Substitutions in a minibinder against a MIP18 family-like protein

The target is a MIP18 family-like domain-containing protein from Pseudomonadota.

Target sequence: MMPPYALSASPMDPPEEGEVARCGTPLEPGTPAATVDAVIDVLREIYDPEIPVNIYDLGLIYDVSVEADGTCKILMTLTAPACPVAGTLPPEMAQRVAAIPGVGEVIITLAWDPPWTPERMSEVARVALDMF

Starting binder sequence: SYARDQDRDIRRIRRIIRRFKRLSRGKRKRVRRDAKVYLGKAEEFLEELERARREGASSAYKRELIDKIFYILRLTENLFRDN

Backbone model:
Amino acid sequence: MMPPYALSASPMDPPEEGEVARCGTPLEPGTPAATVDAVIDVLREIYDPEIPVNIYDLGLIYDVSVEADGTCKILMTLTAPACPVAGTLPPEMAQRVAAIPGVGEVIITLAWDPPWTPERMSEVARVALDMF
Amino acid sequence: SYARDQDRDIRRIRRIIRRFKRLSRGKRKRVRRDAKVYLGKAEEFLEELERARREGASSAYKRELIDKIFYILRLTENLFRDN
């Protein structure tokens, strides 16, 4: 019996690249902008709902920047093209990062290139998943 | 002797885990977080090793567990050295 995967042109297609979440408001002038490290600390508290590793150690975060005006831009990916968390994870990230003192607007961008591979996981993530 | 070698390895592993737990308390937050993951996993393998010994598992399986524990402890040592 053929599995449903024979319909590969189905809703299993990856979400489109580009801005997938935005949160926060412009930082008040004169407020010191948050550090990138502060943003990364928050990202390490956010877990993939299917893989018991935080999204930063899992290697989903390709780039984090915080501009002088407090605008935080995060470039990310997902572990698989048909990842079911595409609709929930980016809004959670945006909300939690926007709550950091010194962060204004947060913009989350999804990219599929380069694709995620297990090589992107930190050593601690690989150990946590018995992948060593 | 094989059983004697395992006993020595287990005692050494326990000493290293206790020492690394003490060392981690004086480290930065990121280092403490990573050390907790490494040492927790090492303890899981140690518990499995002790169960495997009670249940008479193969020497190859028990050696694999010991090798995994020492590998994790080496990663933990490197973590402390780099930070």

All structures and outcomes here come from computation, and none has been measured by experiment.

Mutant 1. Q: In helix 2 of the starting binder, D34 rests on target V124 near the like charge of target D57. Binder Y38 lies against target V124 and V127 and hydrogen-bonds to the V124 backbone. Is predicted binding weaker or stronger with D34F and Y38F? A: Weaker, so the starting design remains the incumbent, the best so far and the basis of the next mutant. No reliable binding pose emerges. Losing the tyrosine hydroxyl or crowding position 34 could be responsible.

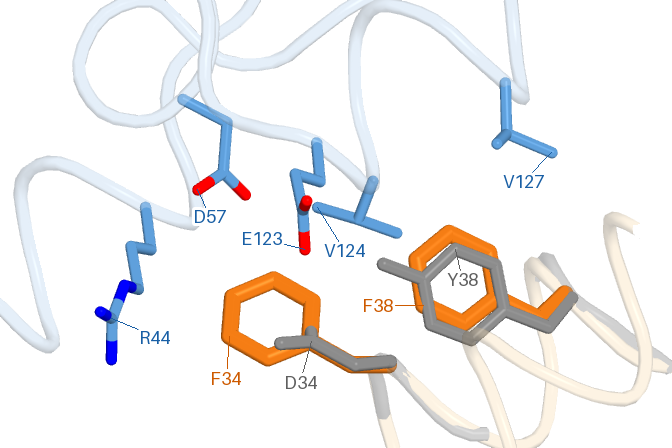
D34F and Y38F overlaid on the earlier pose, with old side chains gray, new ones orange, and target R44, D57, E123, V124 and V127 blue. Here and below, any dashes link polar atoms that lie close in one sampled model; the discussion ignores those that don't recur across predictions.

Mutant 2. Q: Along binder helix 2, R33 sits near the like charge of target R44, K41 touches target V127 and A128 and forms a salt bridge with target D130, and F45 leans on target F132. Is modelled binding tighter or looser after R33E, K41G and F45K? A: Looser, and the incumbent stays. The mutant cannot be placed with confidence. Glycine removes the contacting side chain at 41 and tends to destabilize helices, though this mutant cannot separate the three effects.

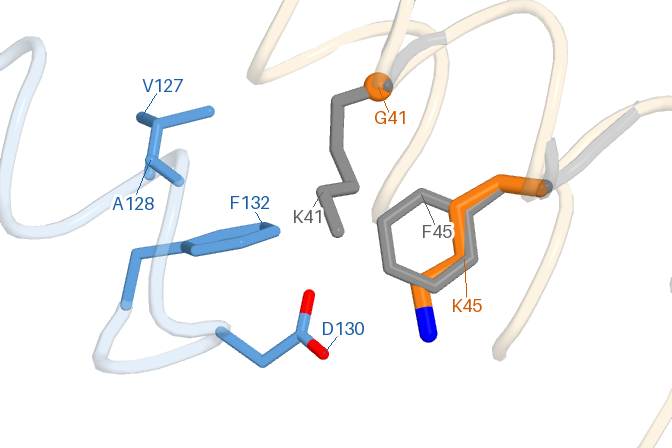
K41G and F45K overlaid on the earlier pose, beside target V127, A128, D130 and F132.

Mutant 3. Q: Binder D34 touches target V124, while in helix 3, I72 meets target V127 and F132 and L75 grazes target E123 and V127. Are D34Y, I72L and L75K expected to increase affinity? A: No; a decrease is expected, and none is kept. With the pose uncertain, contacts offer no explanation, although an aromatic ring at 34 again accompanies a loss.

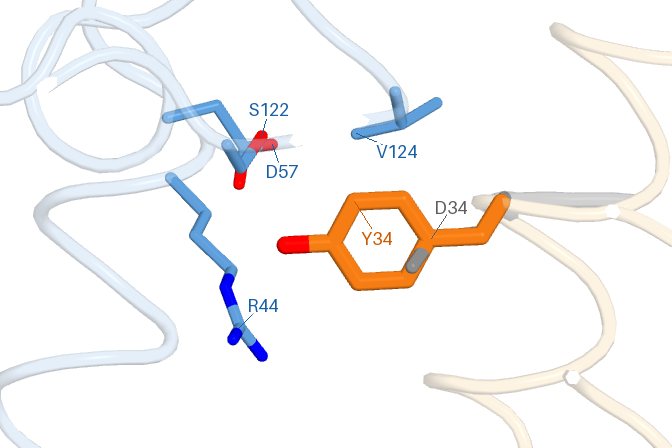
D34Y overlaid on the earlier pose, beside target R44, D57, S122 and V124.

Mutant 4. Q: K68 and Y71 in binder helix 3 both lie against target F132. Do K68R and Y71F leave predicted affinity intact? A: No, it drops, and the incumbent stands. Both substitutions are conservative, yet no dependable pose results. Either the tyrosine hydroxyl or the shape of the lysine may matter.

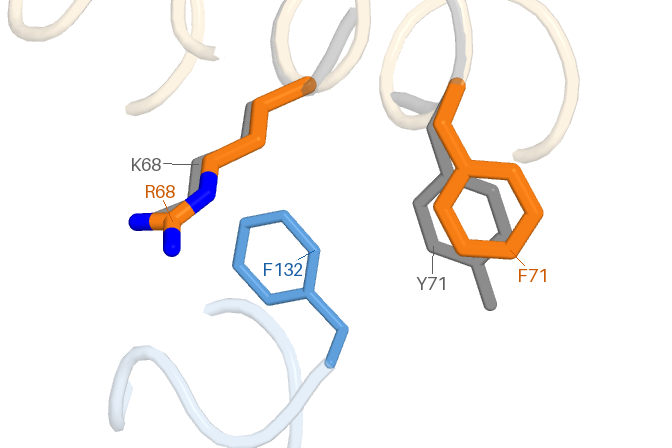
Y71F and K68R overlaid on the earlier pose, beside target F132.

Mutant 5. Q: I16 in binder helix 1 has no lasting target contact, and binder R33 lies close to target R44. Do I16E and R33E damage modelled binding? A: They don't; it improves greatly, and this mutant becomes the incumbent. Binder E33 forms a salt bridge with target R44, and neighboring D34 gains one too. Turning repulsion into attraction is the likely reason, although E16, still without a steady contact, could contribute indirectly.

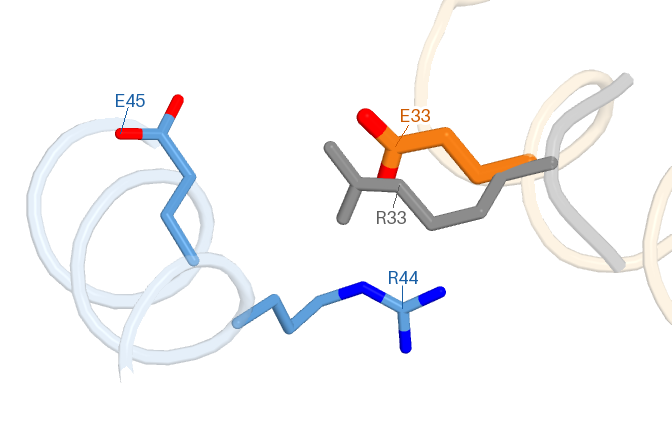
R33E with target R44 and E45.

Mutant 6. Q: F45 in binder helix 2 rests against target F132. Is predicted binding weaker or stronger with F45K? A: Stronger, and the substitution is carried forward. K45 keeps the contact with target F132 and adds a salt bridge to target D130. Lysine probably suits this spot because its hydrocarbon stem can lie on the ring while its charged tip reaches the acid. With R33E and F45K both now in the incumbent, K41G looks like the liability in mutant 2.

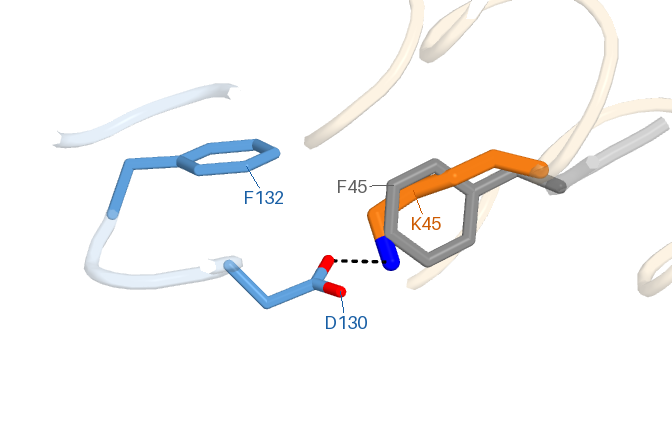
F45K with target D130 and F132.

Mutant 7. Q: Binder loop residue R28 brushes target D37. In helix 2, E33 pairs with target R44, and Y38 covers target V124 and V127. Is computed binding tighter or looser after R28V, E33D and Y38R? A: Much looser, so the incumbent is unchanged. No trustworthy pose is found. Putting a charge against two valines is plausibly costly, but the other substitutions may share the blame.

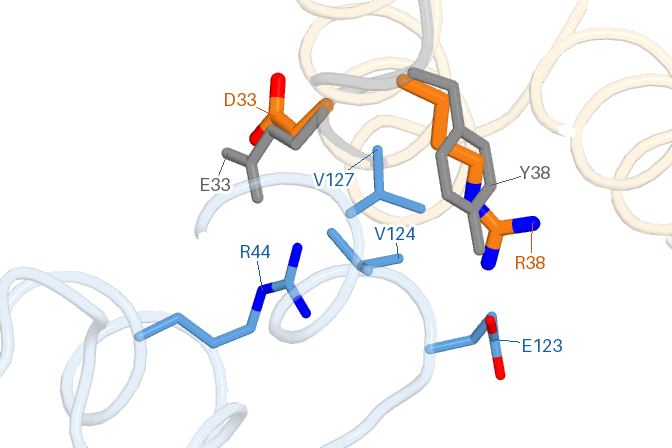
Y38R and E33D overlaid on the earlier pose, beside target R44, E123, V124 and V127.

Mutant 8. Q: S59 in binder helix 3 makes no consistent contact with the target. Is S59N expected to increase affinity? A: No; essentially no change is expected, and the incumbent keeps its serine. N59 also stays out of the interface, which probably explains why exchanging these small polar residues matters so little.

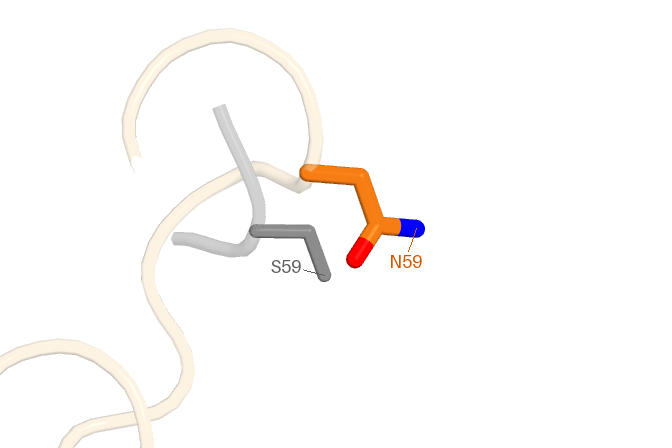
S59N, with no target residue near enough to draw.

Mutant 9. Q: Binder E33 forms a salt bridge with target R44, binder S59 lies outside the interface, and binder I72 touches target F132. Do E33D, S59N and I72V leave predicted affinity intact? A: It actually increases, and all three pass into the new incumbent. D33 has no steady target contact, V72 still touches target F132, and binder K68 gains a hydrogen bond to the F132 backbone. Meanwhile, binder R30 loses its packing against target I40, as does binder K41 against target A128 and D130. The smaller valine may let helix 3 settle more favorably around F132, but these mixed changes do not establish a cause. A salt bridge from position 33 appears dispensable, which shifts suspicion in mutant 7 toward Y38R or R28V.

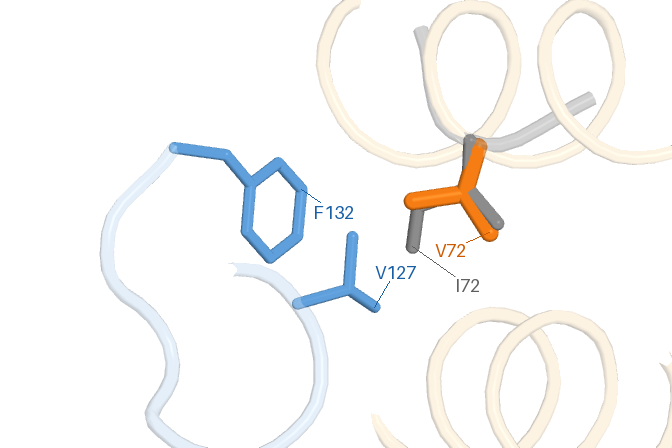
I72V with target V127 and F132.

Mutant 10. Q: V72 in binder helix 3 sits against target F132. Does V72M damage modelled binding? A: It does; binding suffers, and valine stays. M72 reaches target V127 as well as F132, and binder K41 regains its packing against target D130, but binder K68 loses its hydrogen bond to the F132 backbone. That bond is also absent with isoleucine at 72, suggesting that larger side chains here disturb the fit of F132 even when they add contacts.

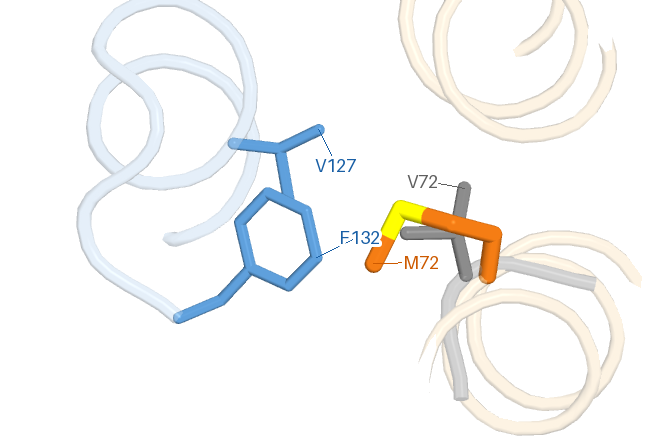
V72M with target V127 and F132.

Mutant 11. Q: Binder K41 lies across target V127 and F132 and pairs with target D130, while binder K68 touches F132 and hydrogen-bonds to its backbone. Is predicted binding weaker or stronger with K41N and K68F? A: Much weaker, and neither is kept. The pose is unresolved, but chemistry suggests a double penalty: asparagine cannot form a salt bridge, and the phenylalanine side chain cannot donate the hydrogen bond.

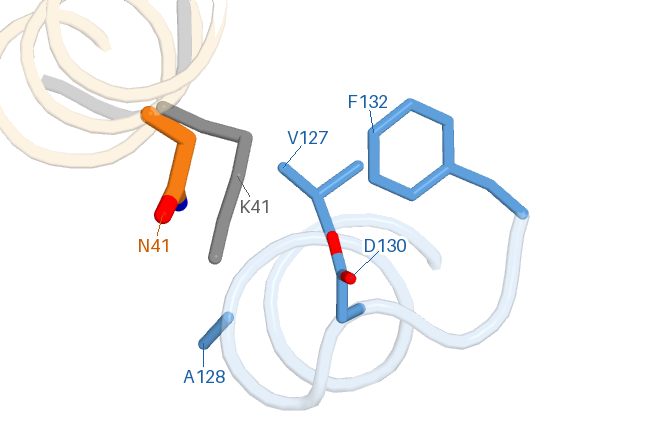
K41N overlaid on the earlier pose, beside target V127, A128, D130 and F132.

Mutant 12. Q: E77 in binder helix 3 has no regular partner on the target. Is computed binding tighter or looser after E77R? A: Neither, really, and the incumbent remains. R77 finds no partner either. Reversing a charge seems to matter little at a position that does not engage the target.

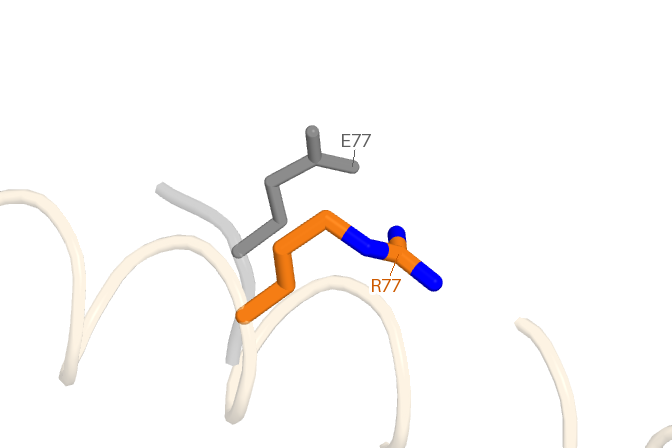
E77R, with no target residue near enough to draw.

Mutant 13. Q: Binder D34 pairs with target R44 and touches target V124, near target D57. One helical turn along, binder V37 fits against target V124 and A128. Are D34L and V37I expected to increase affinity? A: No; a large decrease is expected, and both are discarded. No convincing pose emerges. Leucine would relieve repulsion from D57 but forfeit the salt bridge, while isoleucine may crowd the space beside A128. Either could account for the loss.

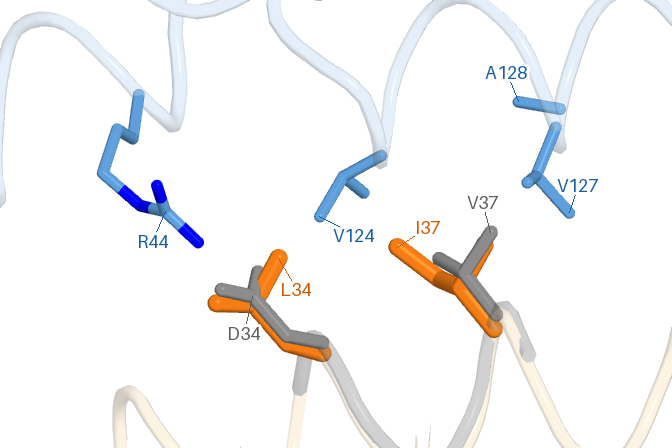
D34L and V37I overlaid on the earlier pose, beside target R44, V124, V127 and A128.

Mutant 14. Q: K68 in binder helix 3 rests on target F132 and donates a hydrogen bond to its backbone. Does K68R leave predicted affinity intact? A: Yes, it is about the same, and the incumbent keeps its lysine. R68 preserves both interactions, presumably because it too is a long, positively charged donor. This points toward Y71F as the trouble in mutant 4, although that mutant has a different background.

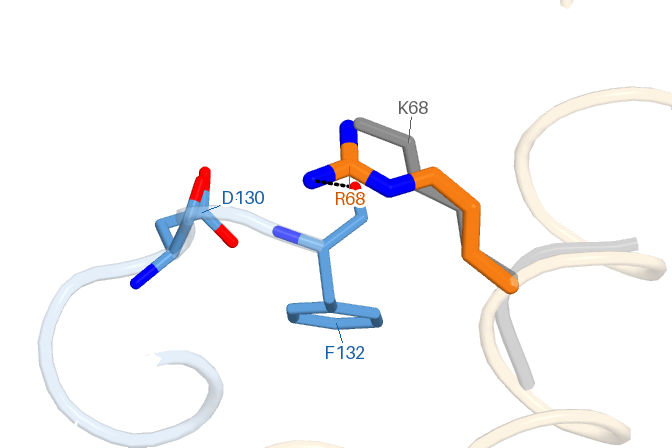
K68R with target D130 and F132.

Mutant 15. Q: Binder K41 forms a salt bridge with target D130 and touches target V127 and F132, and binder V72 also meets F132. Do K41N and V72M damage modelled binding? A: They do; binding suffers badly, and the incumbent holds. N41 keeps the packing but offers D130 only a hydrogen bond. Binder M72 touches target V127 and F132, and binder V37 also reaches V127. Binder K68 loses its hydrogen bond to F132, while binder R30 loses a salt bridge to target D41 and a hydrogen bond to the backbone of target D37. Since V72M alone costs less, K41N appears to add harm, probably by removing the charge that complements D130.

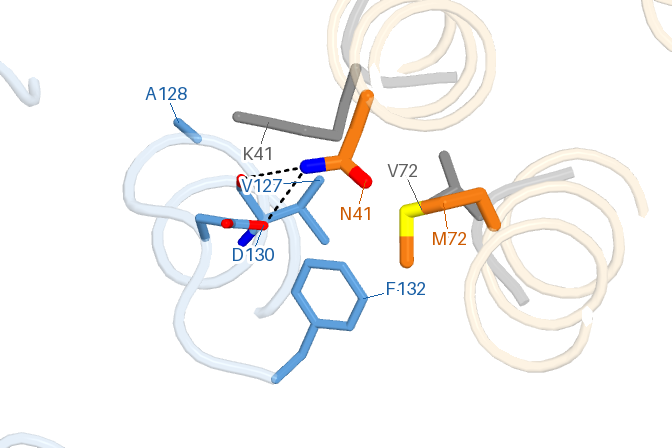
K41N and V72M with target V127, A128, D130 and F132.

Mutant 16. Q: On one face of binder helix 2, D34 engages target R44 and V124, V37 meets target V124 and A128, and K41 contacts target V127, D130 and F132. Is predicted binding weaker or stronger with D34V, V37S and K41A? A: Far weaker, and none is retained. The mutant has no reliable placement. Removing both charged groups and putting polar serine against a nonpolar patch probably strips this face of much of its grip.

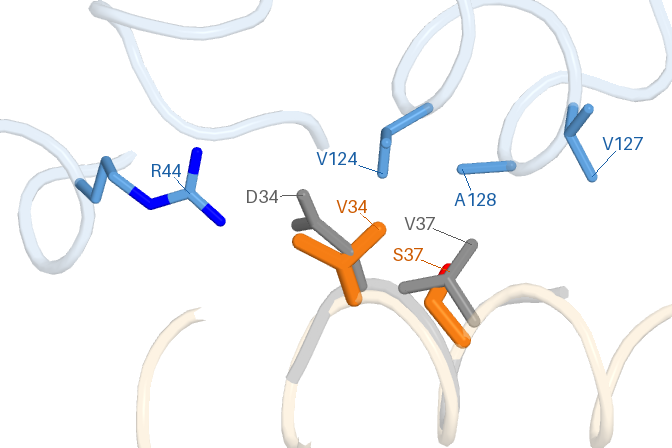
D34V and V37S overlaid on the earlier pose, beside target R44, V124, V127 and A128.

Mutant 17. Q: Binder V37 rests on target V124 and A128. Binder Y71 and V72 both touch target F132, and Y71 also hydrogen-bonds to target E123. Is computed binding tighter or looser after V37L, Y71I and V72Y? A: Much looser, leaving the incumbent in place. Without a credible pose the cause is uncertain. Enlarging both valines may overfill the interface, and isoleucine at 71 lacks both the ring and the hydroxyl.

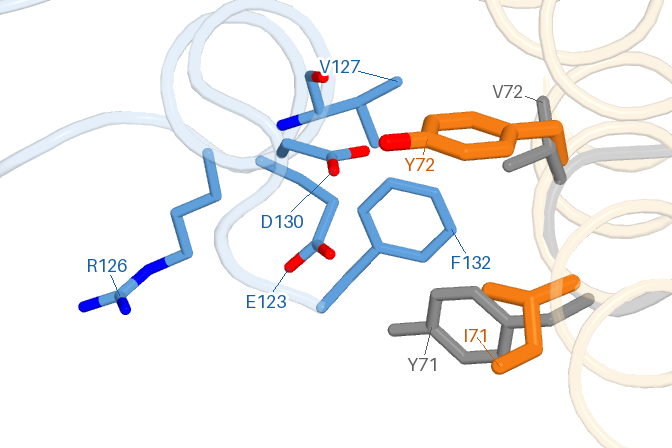
Y71I and V72Y overlaid on the earlier pose, beside target E123, R126, V127, D130 and F132.

The best design of the series is mutant 9, which differs from the start by I16E, R33D, F45K, S59N and I72V. It is predicted to bind far better than the starting design, and its interface is modelled with confidence.

Final binder sequence: SYARDQDRDIRRIRREIRRFKRLSRGKRKRVRDDAKVYLGKAEEKLEELERARREGASNAYKRELIDKIFYVLRLTENLFRDN

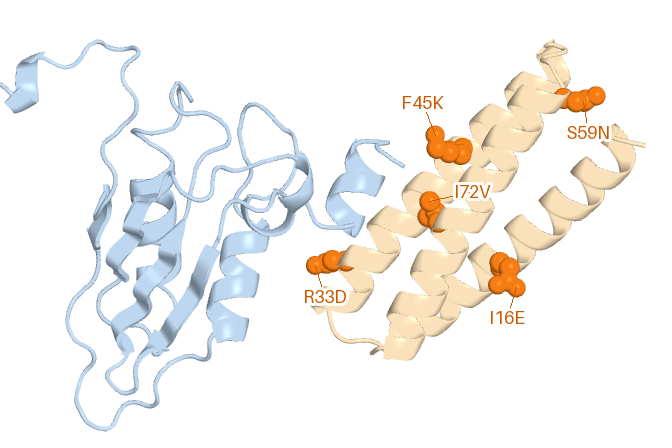
The final complex, with the target pale blue, the binder pale orange, and side chains that differ from the start as orange spheres.

The predictions favor a binder whose helix 2 offers a nonpolar center flanked by complementary charges. Binder V37 and Y38 cover the patch formed by target V124, V127 and A128. On one side, binder R30 pairs with target D37 and D41, and binder D34 with target R44; an acid appears preferable to arginine at binder position 33, even without a salt bridge of its own. On the other side, lysines at binder positions 41 and 45 pair with target D130 while lying against target F132.

In helix 3, the predictions favor surrounding target F132 with lysine or arginine at 68, tyrosine at 71 and a compact valine at 72, with binder Y71 and L75 engaging target E123. They argue most directly against methionine at 72 and against losing the charge at 41. Hydrophobic replacements for binder D34 and changes to V37, Y38 or Y71 also look unfavorable, though that evidence comes only from combined substitutions. Binder positions 59 and 77, outside the interface, tolerate the substitutions tried with little predicted effect.